The starting design was a helical minibinder of 90 residues, directed at the PadR N-terminal domain-containing transcription regulator of an Anaerolineaceae bacterium. It had no reliably predicted position on that target. All structures, and all verdicts on binding, came from computation rather than measurement.

Target sequence: MPGRHFNSRMGRGRGMRLRLIDPIILLSLHQEPAHGYSLMEALNKYGLVQIDISVLYRTLHQMEDMGWVTSFQEQESSQGPPRRVYHITTDGENVLAQYISDLEMRKDAMQRIIGDYQEHIKGNHTD

Starting design: SARQEFIDSLKSRLSGEQRETFEGFLALAKKEDDPLNVAEYYADFAEKSGLLPAAISEAERLADATSDPEERQLLRGIAANASYAWDKRQ

The predicted pose of the binder on its target:
């Protein structure tokens, strides 16, 4: 059952946002271990707002299965219930580097597309 | 099963009226095929019943203890959704 405001248009931005989730999570964990809430804040920092927590958790579970992260339950404190803390592994660091290389290639392709368009409309507007 | 242990643990913390409402939630959860959507239902119920801390601790404990990967996924989904709801209330 789609319980989350299905009146928005599906799709056009979602694939791009989902492509950024993995590198952002791995980058954040490369900087320091984190709870799920901190990882939601990291996603928000890069403009990925309103990502469902279920999507984040599914991603983290898949990363654990692949050996890219590990996790342990933090001891409960007087400030609230215990939370699971995630850590990046060496394999995860290698995967992050691959994601960054892919992002660099995509950035270069986008810059070329934009530049080619701009040159094209300059030529057409000389009339 | 680890899921049933979680259910039983929550029931033990509910009033009789809340248990009746919980049985309704369980019936809805049984109709859902996606375990992460089921996890959202459990977390929502825990929030409305004032049981978020207990739901988080029991779901994590049982997830760490079970050898069943599908049960572990559900329980960690419950804990993640409940933790998020708890953090937003702070």

The first mutation, S83M in the binder's fifth helix, gave a predicted gain in binding. The design now took up a defined position, with M83 resting against the target's P81 and R83. Methionine probably supplied nonpolar surface and reach that serine lacked. This variant became the reference, the best design so far, on which each new mutation was made and against which it was judged.

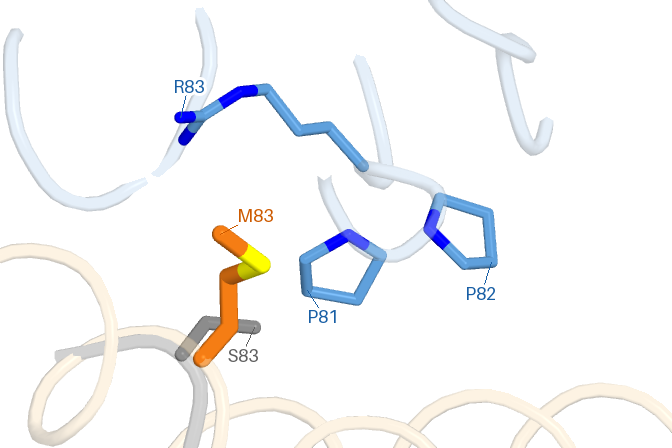
S83M beside target P81, P82 and R83, with the old side chain in gray, the new one in orange and target residues in blue. Only one of the repeated predictions is pictured each time, with dashes for its possible hydrogen bonds; the description keeps to bonds found in a majority of the models.

R76Q, in the same helix, was expected to hurt. The binder's arginine had lain against target R84 despite their like charges, and with glutamine the complex could no longer be placed with confidence. The long side chain's packing may have been worth more than the repulsion cost.

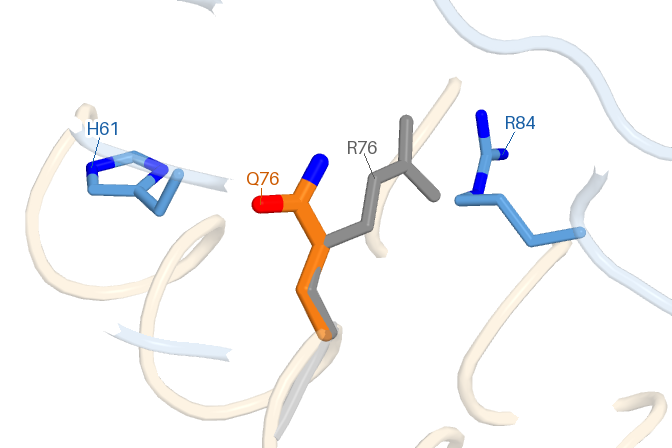
R76Q, overlaid on the earlier design's pose, with target H61 and R84.

N81A, also in the fifth helix, brought a large predicted loss. Binder N81 had made a hydrogen bond to target S54, which alanine's methyl group cannot form. The variant had no dependable binding geometry, however, so the loss could not be pinned on that bond alone.

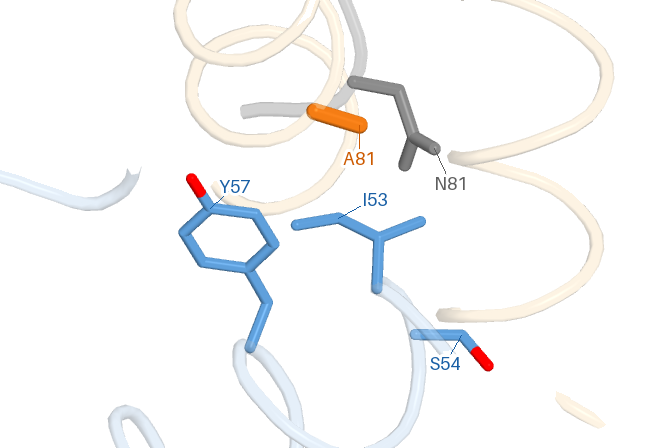
N81A with target I53, S54 and Y57.

One helical turn along, Y84E was predicted to weaken binding. The binder's tyrosine had nestled among target Y37, M40 and I53, whereas the glutamate variant's placement was uncertain. A charged carboxylate was presumably a poor substitute for a ring on this largely hydrophobic patch.

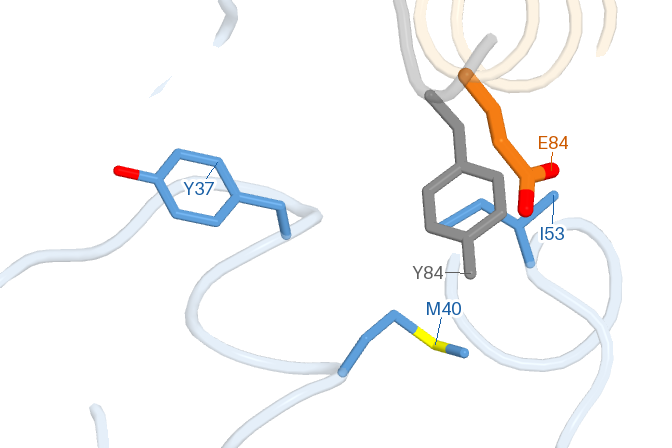
Y84E beside target Y37, M40 and I53.

In the third helix, L36M left predicted binding about level. Methionine kept leucine's contacts with target S54 and R58 and also reached V55. The extra contact brought no evident benefit, and leucine stayed.

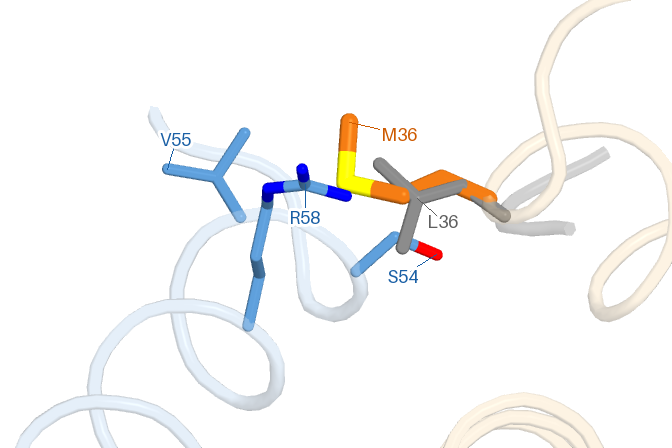
L36M with target S54, V55 and R58.

A large predicted gain came with A80F, in the fifth helix. Alanine had touched only Y57 of the target, while the phenyl ring lay among target G36, I53, L56, Y57, L60 and Y86, apparently filling a hydrophobic pocket that a methyl group left mostly empty. Nearby, the backbone of binder G77 gained a hydrogen bond to target Y57. The bond from binder N81 to target S54 disappeared, so it was dispensable in this setting. F80 joined M83 in the reference.

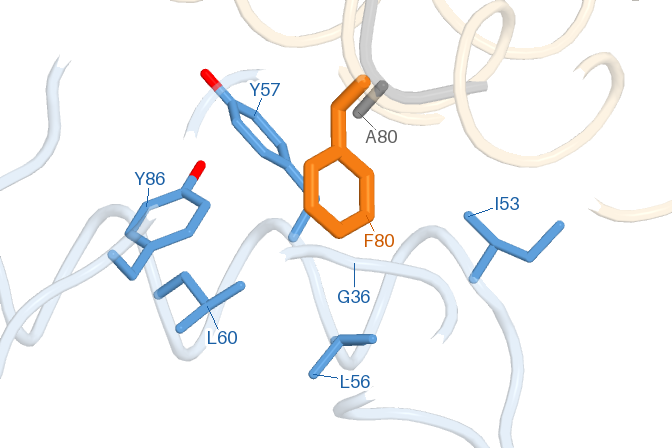
A80F among target G36, I53, L56, Y57, L60 and Y86.

D87N, near the end of the fifth helix, was expected to hurt badly. Asparagine still leaned on target Y37, but aspartate's salt bridge to target R83 was gone. Since the two side chains are almost the same size and shape, the negative charge was very likely what mattered.

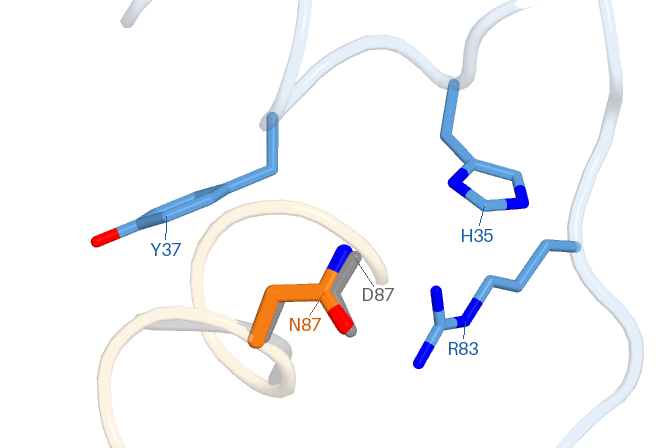
D87N with target H35, Y37 and R83.

P53E, in the fourth helix, made no appreciable difference to the prediction. Proline had only grazed target P81, and glutamate met it more fully, but closer contact with this loop seemed to be worth little. The mutation was not kept.

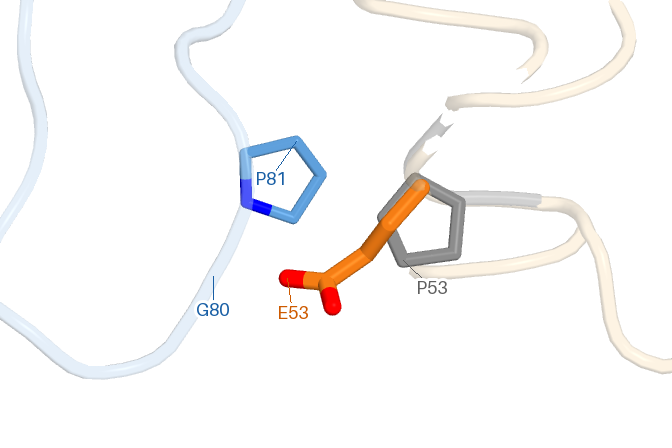
P53E beside target G80 and P81.

Q73Y, in the binder's fifth helix, produced a large predicted gain. The backbone hydrogen bond to target Y57 and the contact with target H61 both persisted, and the new ring also settled against Y57 itself. A broad, rigid side chain plausibly suited these two aromatic neighbours better than a flexible amide. Y73 was carried forward with F80 and M83.

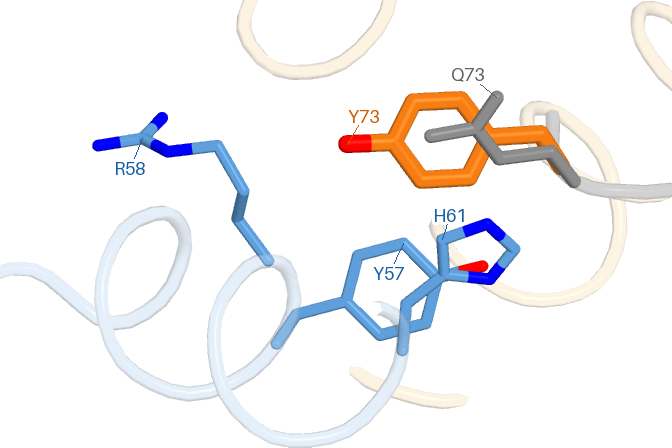
Binder mutation Q73Y with target Y57, R58 and H61.

Back in the third helix, L36F resulted in a predicted loss. Leucine and phenylalanine both touched target S54, Y57 and R58, so the contacts did not explain the difference. The stiff ring may simply have been harder to accommodate than an aliphatic chain.

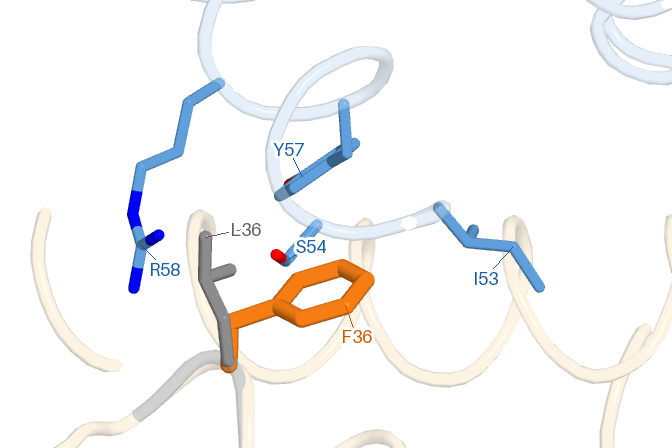
L36F beside target I53, S54, Y57 and R58.

Predicted binding hardly moved with I56V, in the fourth helix. Valine, one carbon smaller, preserved isoleucine's contact with target P81, which suggested that the extra carbon did little. The reference retained isoleucine.

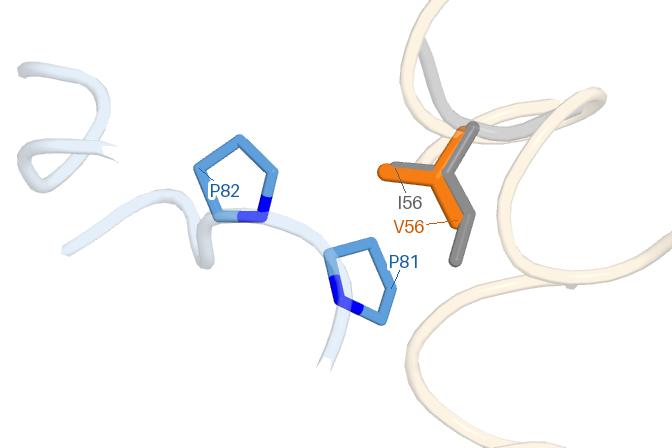
I56V with target P81 and P82.

L36V was likewise neutral in the prediction and was not adopted. The shorter side chain still reached target S54, Y57 and R58. Taken with the methionine and phenylalanine variants, this pointed to a site that accepted aliphatic groups of several lengths more readily than a ring.

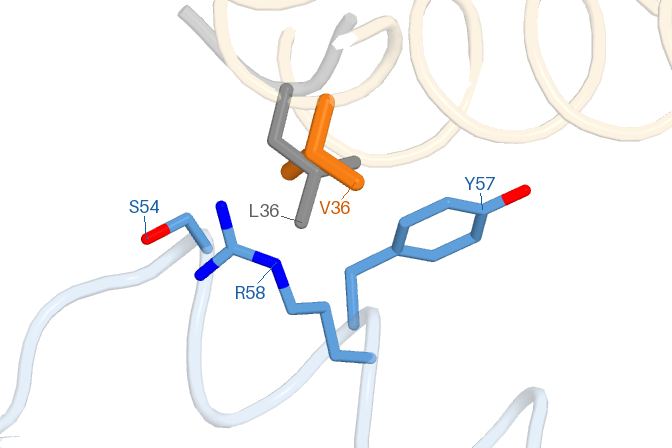
L36V with target S54, Y57 and R58.

P53Y gave neither a predicted gain nor a loss. Tyrosine spread over target G80 and P81, where proline had just brushed the latter. As with glutamate, added contact from this position seemed to count for little, and proline remained.

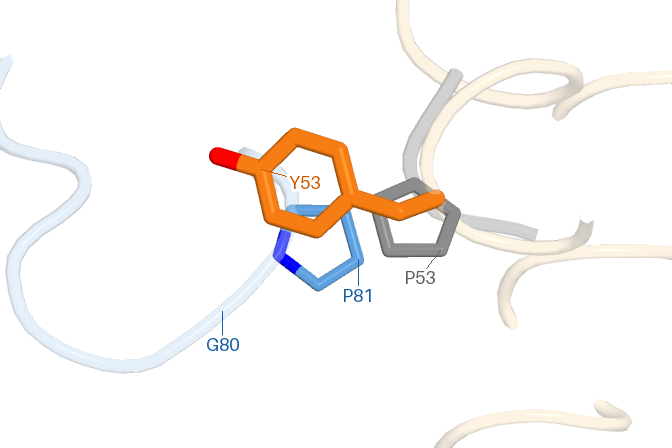
P53Y beside target G80 and P81.

Y73E led to a large predicted loss. The backbone hydrogen bond to target Y57 survived, but the side chain no longer lay against either Y57 or H61. The missing packing was the likely cause, perhaps compounded by the cost of holding a charge at the interface.

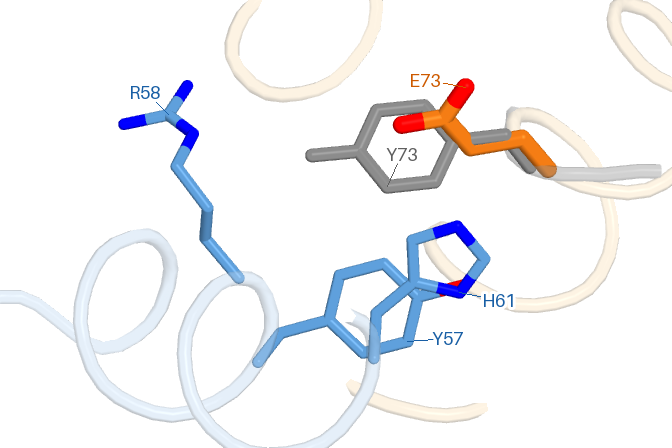
Y73E with target Y57, R58 and H61.

E60Y, in the fourth helix, was expected to hurt. Glutamate had touched the target's Q73 and formed a salt bridge with its R84. Tyrosine lay against target Q73, P82 and R84 but offered no charge, and the wider contact apparently failed to repay the lost ion pair.

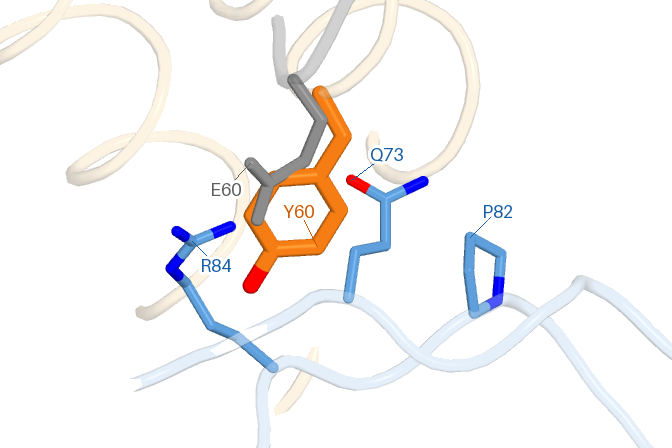
E60Y beside target Q73, P82 and R84.

With Y73F, predicted binding was essentially unchanged. Phenylalanine reproduced both the backbone hydrogen bond to target Y57 and the packing against Y57 and H61. This implied that tyrosine's value lay in its ring, with little owed to the hydroxyl. Tyrosine stayed in the reference.

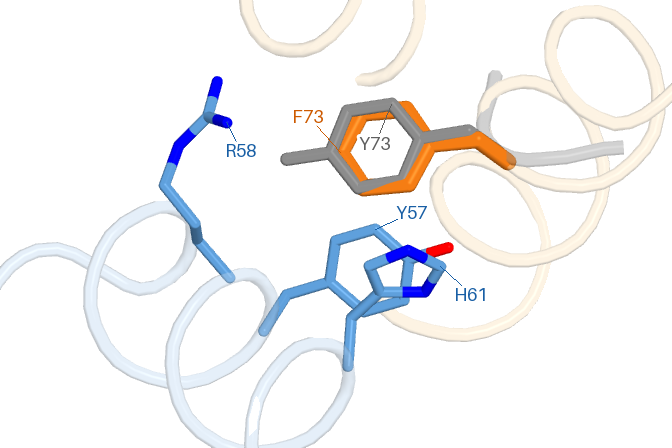
Y73F with target Y57, R58 and H61.

The best design overall thus carried Q73Y, A80F and S83M, all in the fifth helix. It represented a large predicted gain over the starting design, and its interface was modelled with confidence.

Final design: SARQEFIDSLKSRLSGEQRETFEGFLALAKKEDDPLNVAEYYADFAEKSGLLPAAISEAERLADATSDPEERYLLRGIAFNAMYAWDKRQ

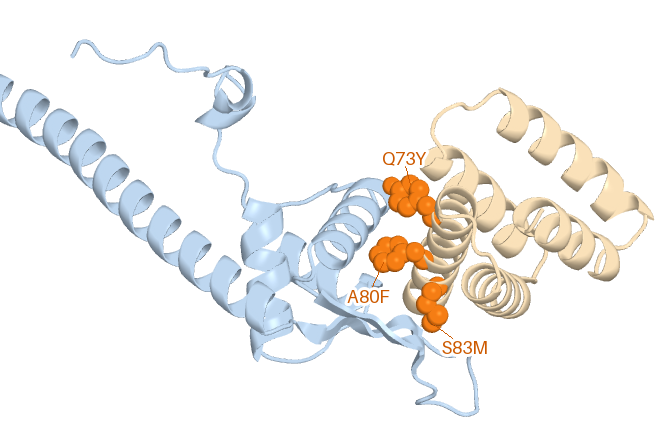
The whole final complex, with the target in pale blue, the binder in pale orange and the side chains introduced by Q73Y, A80F and S83M as orange spheres.

Against this target, the predictions favored a binder whose fifth helix presented a row of large aromatic and nonpolar side chains. Binder F80 occupied the pocket around target I53, L56, Y57 and L60, while tyrosine or phenylalanine at binder position 73 covered target Y57 and H61. Binder M83 met target P81 and R83, and binder Y84 met target Y37, M40 and I53. Two acidic side chains complemented this core, binder D87 pairing with target R83 and binder E60 with target R84. Arginine was preferred to glutamine at binder position 76, and asparagine to alanine at 81, for less certain reasons. The binder's G77, W86 and K88 also touched the target but were never varied.

The predictions disfavored putting glutamate in place of the rings at binder positions 73 and 84, giving up either salt bridge, and placing phenylalanine at 36, where leucine, methionine and valine served about equally. They were indifferent to the substitutions tried at binder positions 53 and 56. Added contact alone was no guarantee of a predicted gain: bulk was favored where it filled the target's hydrophobic pocket or lay along suitable neighbours, with the charge pairs left intact.